A nanobody against high-potential iron-sulfur protein

The surface covered by this nanobody was a short helical stretch and several neighbouring loops of a high-potential iron-sulfur protein from Betaproteobacteria. The helix offered mostly small or aliphatic side chains, while the loops mixed greasy patches with polar and charged groups.

Target sequence: MTSRREFIQIVPLAGAALFTGRSAMAAPVDEKDPQAVALGYVADAAKADKAKYKQFVAGSHCGNCALFQGKPTDATGNCPLFAGKQVNNKGWCSAWAKKA

Starting nanobody (VHH, 122 residues): QVQLVESGGGLVQAGGSLRLSCAASGSTLRHIPEGWYRQAPGKQRELVAVISGHGDTGYADSVEGRSTISSDNAKNTVYLQLSSLKPEDTAVYYCNAMYLDLSRGGTLYSYWGQGTQVTVSS

Residues are numbered sequentially along each chain, without an antibody numbering scheme. Every structure and outcome here came from computation, and nothing was measured in an assay.

In the starting model, the binder's Pro33, Leu47 and Val50 lay against the target helix, which ran from Pro34 to Leu39. From CDR2, His54 and Asp56 made polar contacts with the target loop carrying Lys52, Tyr53 and Gln55. From CDR3, Leu100 and Leu108 rested on target Leu67 and Pro80, respectively. Each trial edited the best design so far, called the reference, and was compared with it.

1. Leucine in place of Tyr59, in CDR2, was predicted to be neutral. Both side chains only grazed target Pro34, so the aromatic ring and its hydroxyl seemed to contribute little at this edge of the interface. The starting design remained the reference.

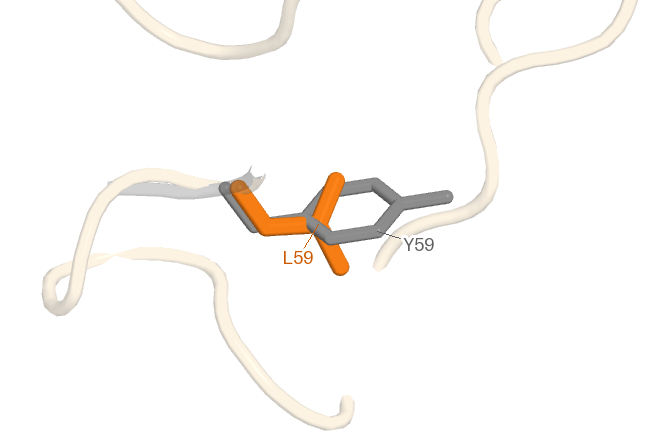
Leucine in place of Tyr59, with the old side chain gray and the new one orange; target residues, blue in these close-ups, are too distant to appear here. Each close-up shows one of several predicted models, with close polar atoms joined by dashes; the text goes by what most predictions agree on, which may be fewer bonds.

2. With tryptophan in place of Leu102, in CDR3, predicted affinity was lower. The leucine had just reached target Ala97, and the variant could not be placed on the target with confidence. The rigid indole may have been too large for that spot, and it was not kept.

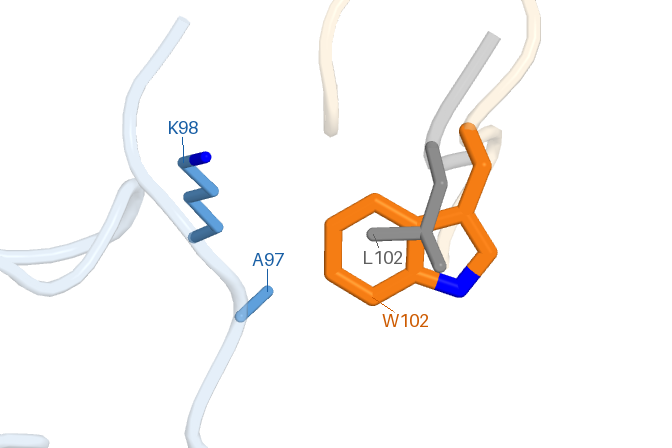
Tryptophan in place of Leu102, near target Ala97 and Lys98.

3. Alanine in place of Gly58, in CDR2, together with arginine in place of Leu100, in CDR3, was predicted to be damaging. Gly58 had skimmed target Pro34 and Ala38, and Leu100 had lain against target Leu67. No reliable complex emerged. A charge beside that leucine was a plausible cause, but this trial could not separate the edits, and both were dropped.

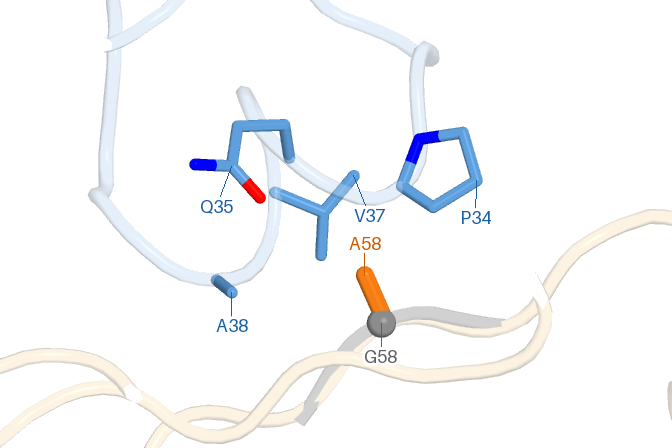
Alanine in place of Gly58, beside target Pro34, Gln35, Val37 and Ala38.

4. Isoleucine in place of Leu108, in CDR3, was predicted to be tolerated. Leucine had rested on target Pro80, while isoleucine also reached target Leu67 and Leu81. Either aliphatic shape apparently suited this greasy patch, and the broader contact brought no clear gain, so Leu108 stayed.

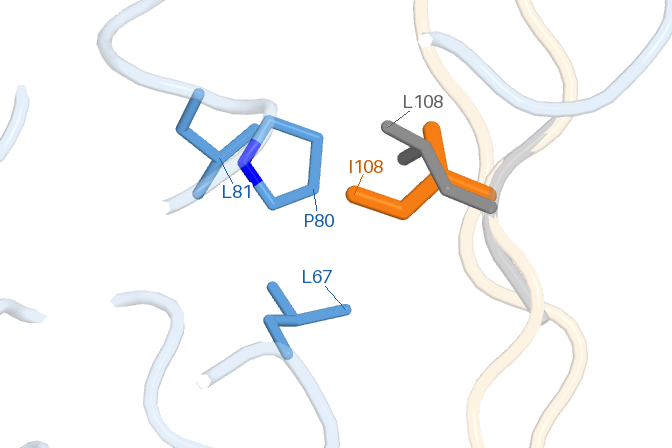
Isoleucine in place of Leu108, with target Leu67, Pro80 and Leu81.

5. Tryptophan in place of Val50, in CDR2, was expected to reduce affinity. Valine had fitted against Gln35 and Ala38 of the target helix, whereas the variant's binding mode was uncertain. A helix face this close probably left no room for an indole, and valine was retained.

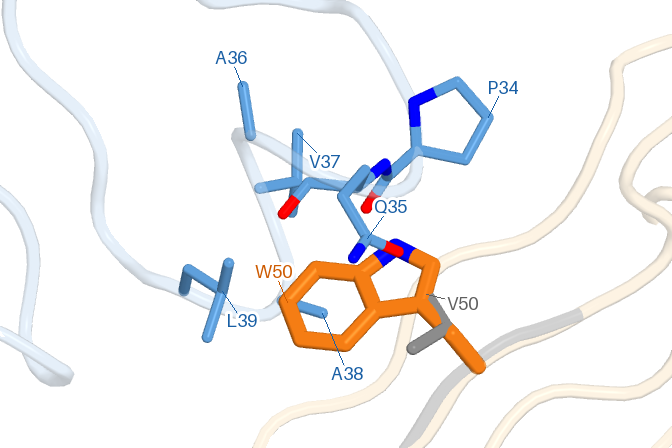
Tryptophan in place of Val50, beside the target helix from Pro34 to Leu39.

6. For histidine in place of Leu100, the predicted effect was negative. The leucine had made a hydrophobic contact with target Leu67, and with histidine the model found no convincing arrangement. A flat, polar imidazole was presumably a poor partner for that aliphatic surface. The reference was unchanged.

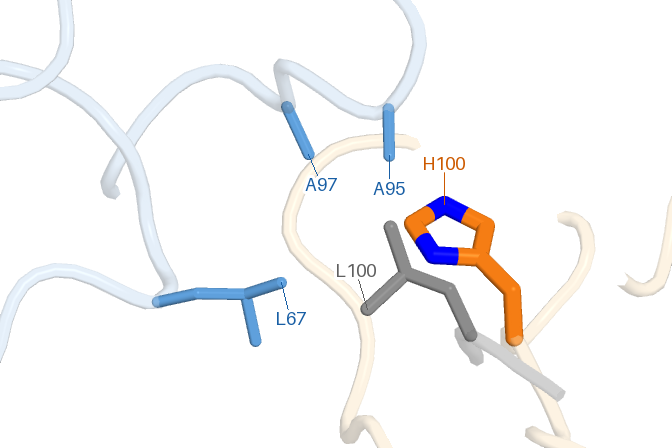
Histidine in place of Leu100, near target Leu67, Ala95 and Ala97.

7. Tryptophan in place of Gly58 was predicted to be deleterious. Glycine had let CDR2 pass close to target Pro34 and Ala38 with little contact, and the variant gave no trustworthy pose. The largest side chain would likely have crowded the start of the helix, and the edit was discarded.

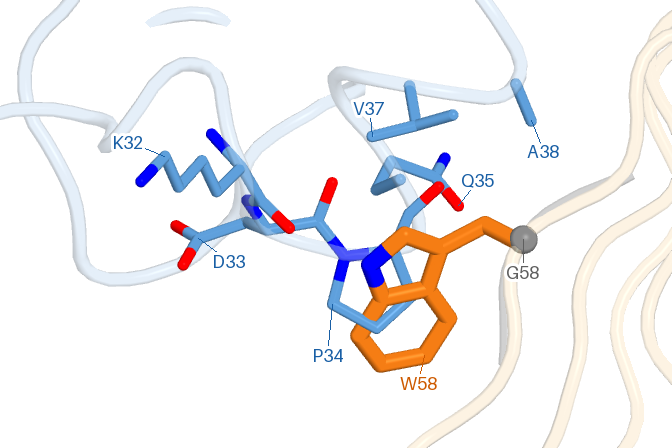
Tryptophan in place of Gly58, beside target Asp33, Pro34, Val37 and Ala38.

8. Aspartate in place of Ser52, in CDR2, lowered predicted affinity. The serine had lightly touched target Ala38, and the variant could not be positioned reliably. A carboxylate there might have been partly buried without a compensating charge, near the backbone carbonyls at the end of the helix. Serine stayed.

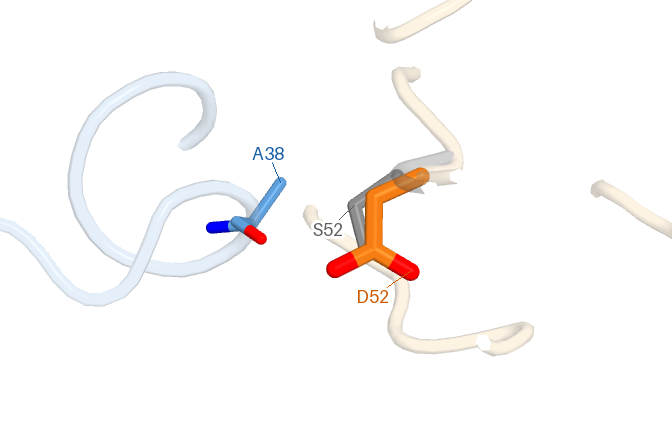
Aspartate in place of Ser52, next to target Ala38.

9. Aspartate in place of Ser52, combined with tyrosine in place of Asp56, was predicted to be damaging. The binder's Asp56 had touched target Ala38, formed a salt bridge with target Lys52 and hydrogen-bonded to target Tyr53. The variant had no dependable pose, but Asp52 alone had already done that, so little could be inferred about the tyrosine. Neither was kept.

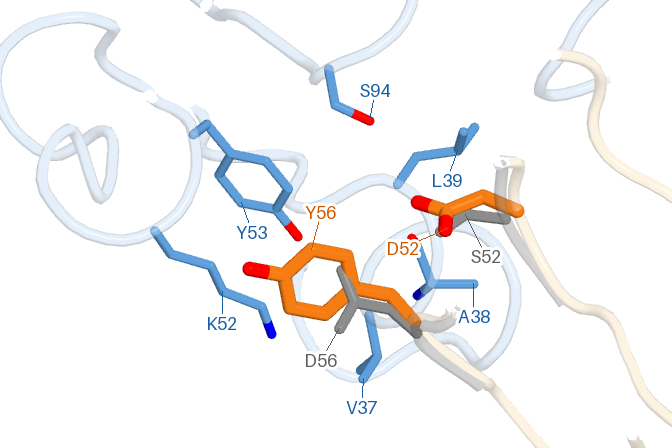
Aspartate in place of Ser52 and tyrosine in place of Asp56, near target Ala38, Lys52 and Tyr53.

10. Glutamine in place of Ile32, aspartate in place of Val50 and glycine in place of Asp56 were together expected to reduce affinity. Ile32, in CDR1, had brushed target Leu81 and Ala95, Val50 had met the helix, and Asp56 had paired with target Lys52. The resulting complex was too uncertain to read. Polar groups facing largely nonpolar surfaces may have been costly, though no single edit could be blamed, and all were dropped.

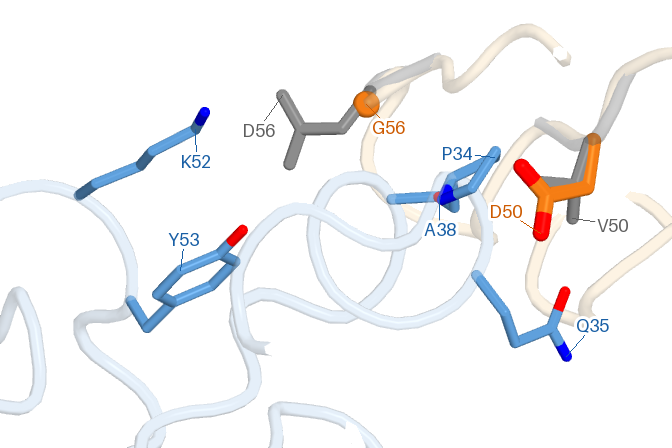
Aspartate in place of Val50 and glycine in place of Asp56, near target Gln35, Ala38, Lys52 and Tyr53.

11. With isoleucine in place of His54 and leucine in place of Gly58, the predicted effect was negative. His54 had hydrogen-bonded to target Gln55, which an isoleucine side chain cannot do, and leucine added bulk where glycine had skimmed the helix. Either could have mattered, and no credible pose was available to decide between them. The reference stood.

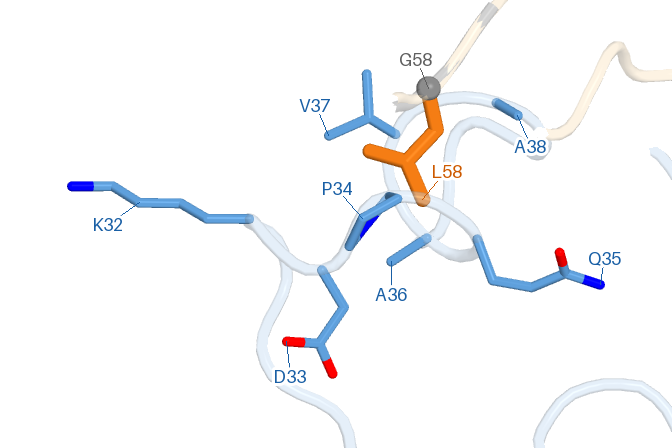
Leucine in place of Gly58, beside target Pro34, Gln35, Val37 and Ala38.

12. Alanine in place of Gly58, this time alone, was predicted to be neutral. The new methyl group settled against target Pro34 and Val37, but the binder shifted and its Val50 lost contact with target Gln35, perhaps cancelling the gain. Position 58 thus seemed to accept a small side chain, which pointed to Arg100 as the likelier problem in trial 3. Gly58 was retained.

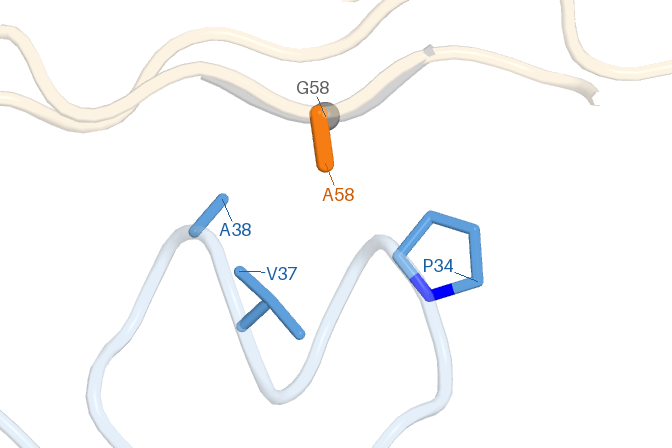
Alanine in place of Gly58, with target Pro34, Val37 and Ala38.

13. Threonine in place of Ser52, lysine in place of Leu100 and alanine in place of Leu102 gave lower predicted affinity. The original residues had lain by target Ala38, Leu67 and Ala97, respectively, and the variant's placement was unreliable. The result fitted a dislike of polar side chains at binder position 100, although the other edits could have contributed. None went forward.

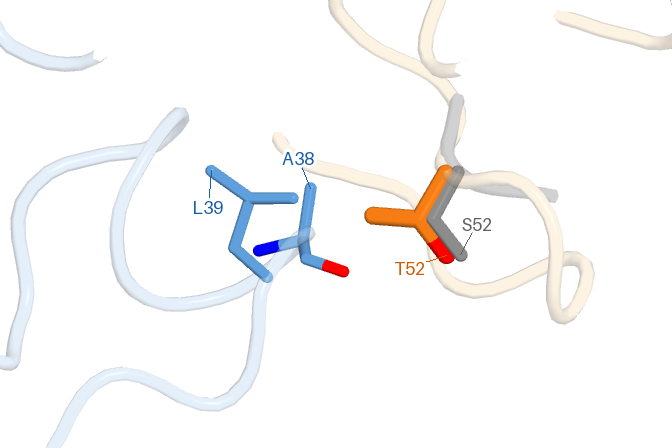
Threonine in place of Ser52, near target Ala38 and Leu39.

14. Alanine in place of His54, aspartate in place of Gly58 and threonine in place of Gly105 were jointly predicted to be deleterious. They removed the side chain bonded to target Gln55, brought a charge near target Pro34 and Ala38, and altered a CDR3 glycine that had no consistent contact. Without a believable complex the cause stayed unresolved, and the starting design was still the reference.

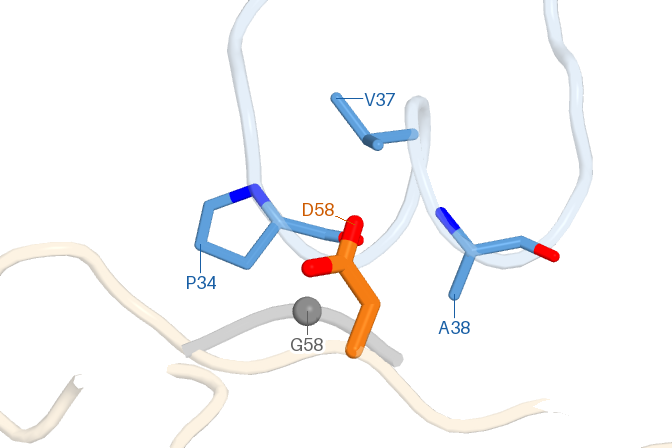
Aspartate in place of Gly58, beside target Pro34, Val37 and Ala38.

15. Alanine in place of Gly106, in CDR3, was expected to enhance affinity. Glycine had only grazed target Leu67, whereas alanine sat against target Ala66. The binder shifted, and its Met98 came to rest on target Leu81. The methyl group probably added a little nonpolar contact and may also have restrained the loop. This design became the reference.

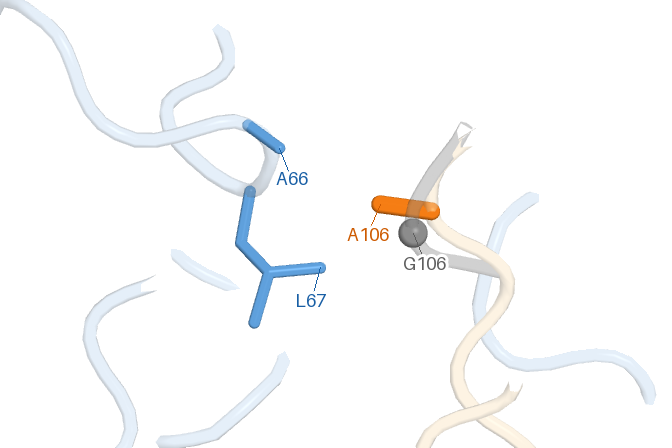
Alanine in place of Gly106, with target Ala66 and Leu67.

16. With tyrosine in place of Pro33, in CDR1, and aspartate in place of His54, predicted affinity was much higher. Proline had touched target Leu39, while tyrosine spanned target Gln35, Leu39 and Leu81 and hydrogen-bonded to the Leu81 backbone. His54 had by now been only loosely near target Gln55 and Ser94, and aspartate was similarly loose, also brushing Tyr53. Elsewhere, the binder's Arg30 bonded to the backbone of target Ser94 and its Ile32 closed onto target Leu81 and Ala95, although Leu100 left target Leu67. The contacts suggested a better-seated CDR1, but neither edit was tested alone. Both entered the reference.

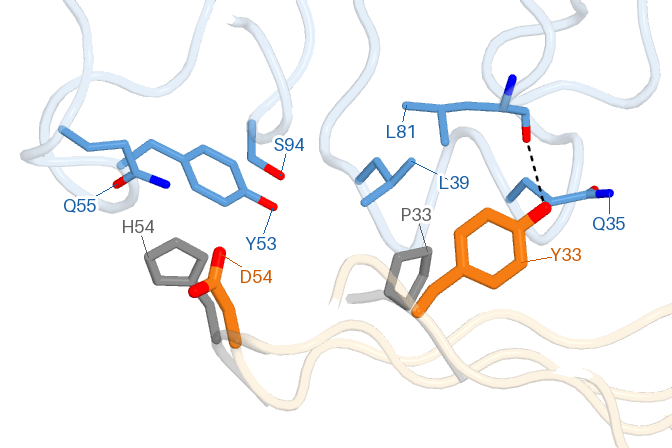
Tyrosine in place of Pro33 and aspartate in place of His54, with target Gln35, Leu39, Tyr53, Gln55, Leu81 and Ser94.

17. Glycine in place of Ser52, valine in place of Asp54 and threonine in place of Leu100 were predicted to be strongly damaging. In the reference, the binder's Ser52 had lain against target Ala38 and hydrogen-bonded to its backbone, whereas glycine hardly reached it. Valine leaned on target Lys52 and Tyr53, and threonine lost the leucine's faint contacts with target Leu67 and Ala97. The binder's Tyr33 also let go of target Leu81, and its Leu47 of target Gln35. New contacts, including a hydrogen bond from Tyr33 to Gln35, apparently did not compensate. The edits could not be disentangled, and all were rejected.

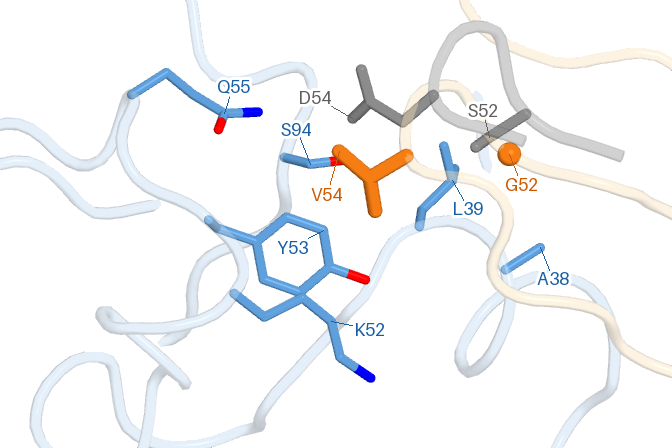
Glycine in place of Ser52 and valine in place of Asp54, with target Ala38, Lys52, Tyr53 and Gln55.

18. Glycine in place of Asp56, with arginine in place of Gly105, was predicted to be tolerated. The salt bridge to target Lys52 and the hydrogen bond to target Tyr53 disappeared. Gly105 had brushed the target's last residue, Ala100, while arginine reached target Val11, outside the main site. The binder's Asp54 gained a hydrogen bond to target Ser94, as Tyr33 lost its bond to target Leu81 and Ser52 loosened against target Ala38. The salt bridge therefore looked dispensable, though gains may have masked its loss. The reference did not change.

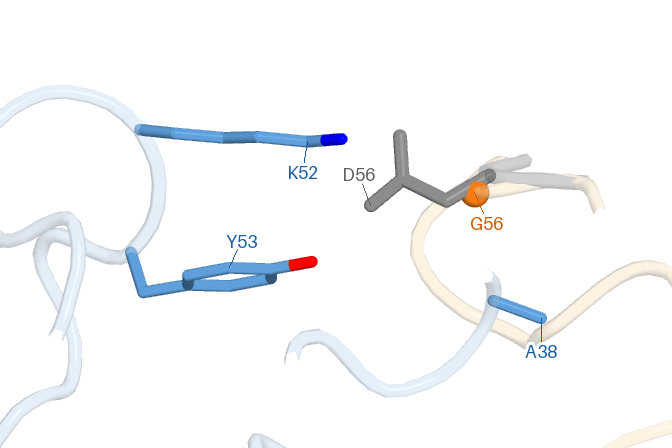
Glycine in place of Asp56, with target Ala38, Lys52 and Tyr53.

19. For leucine in place of His31, isoleucine in place of Tyr33 and glycine in place of Asp56, the predicted effect was positive. Neither residue at CDR1 position 31 held a lasting contact. Isoleucine kept target Gln35 and Leu39 but gave up Leu81, and glycine again shed the polar contacts with target Lys52 and Tyr53. The binder's Asp54 bonded to target Ser94 and its Leu100 returned to target Leu67, while Leu47, Val50 and Ser52 lost some packing against the helix. This mixed exchange did not clearly explain the gain or single out an edit. All three were kept.

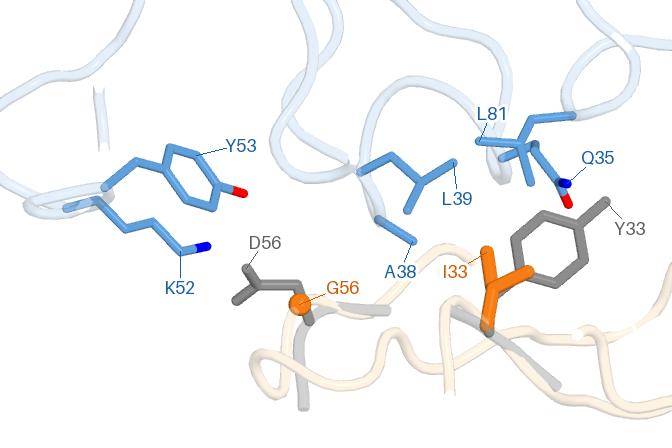
Isoleucine in place of Tyr33 and glycine in place of Asp56, with target Gln35, Ala38, Leu39, Lys52, Tyr53 and Leu81.

The design from trial 19 was the best overall, carrying Leu31, Ile33, Asp54, Gly56 and Ala106. Its predicted affinity was far higher than that of the starting nanobody, and its interface was modelled with confidence.

Final sequence: QVQLVESGGGLVQAGGSLRLSCAASGSTLRLIIEGWYRQAPGKQRELVAVISGDGGTGYADSVEGRSTISSDNAKNTVYLQLSSLKPEDTAVYYCNAMYLDLSRGATLYSYWGQGTQVTVSS

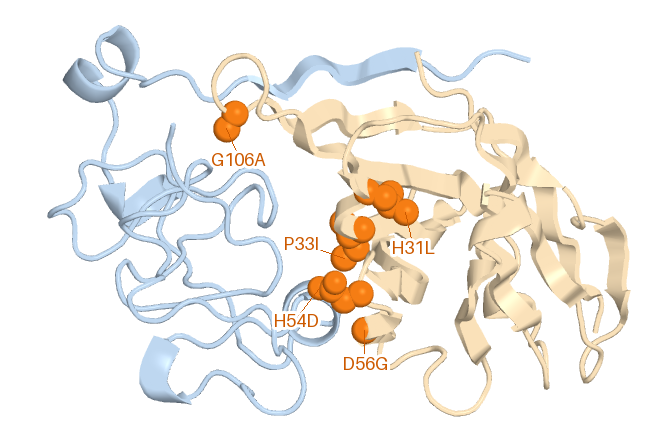
The whole final complex, with the target pale blue, the binder pale orange and side chains that differ from the start as orange spheres.

Taken together, the predictions favored a mainly aliphatic binding face. In CDR1, Ile32 covered target Leu81 and Ala95, and Ile33 covered target Gln35 and Leu39, where tyrosine had also served. Framework Leu47 rested on target Pro34. In CDR3, Leu100 met target Leu67, Leu102 met Ala97, the small Ala106 met Ala66, and Leu108 lay across Pro80 and Leu81, with isoleucine an acceptable alternative. Of the retained edits, only Ala106 had shown a predicted benefit on its own.

The favored polar contacts were hydrogen bonds: binder Arg30 to the backbone of target Ser94, binder Ser52 to the backbone of target Ala38, and binder Asp54 to target Gln55 and Ser94. A salt bridge from position 56 to target Lys52 was not required.

The predictions argued against tryptophan at binder positions 50, 58 and 102, aspartate at 52, and histidine or, less directly, other polar and charged residues at 100. They favored compact side chains facing the helix, such as valine at 50, serine at 52 and glycine or alanine at 58, with medium-sized hydrophobic ones over the target's leucines.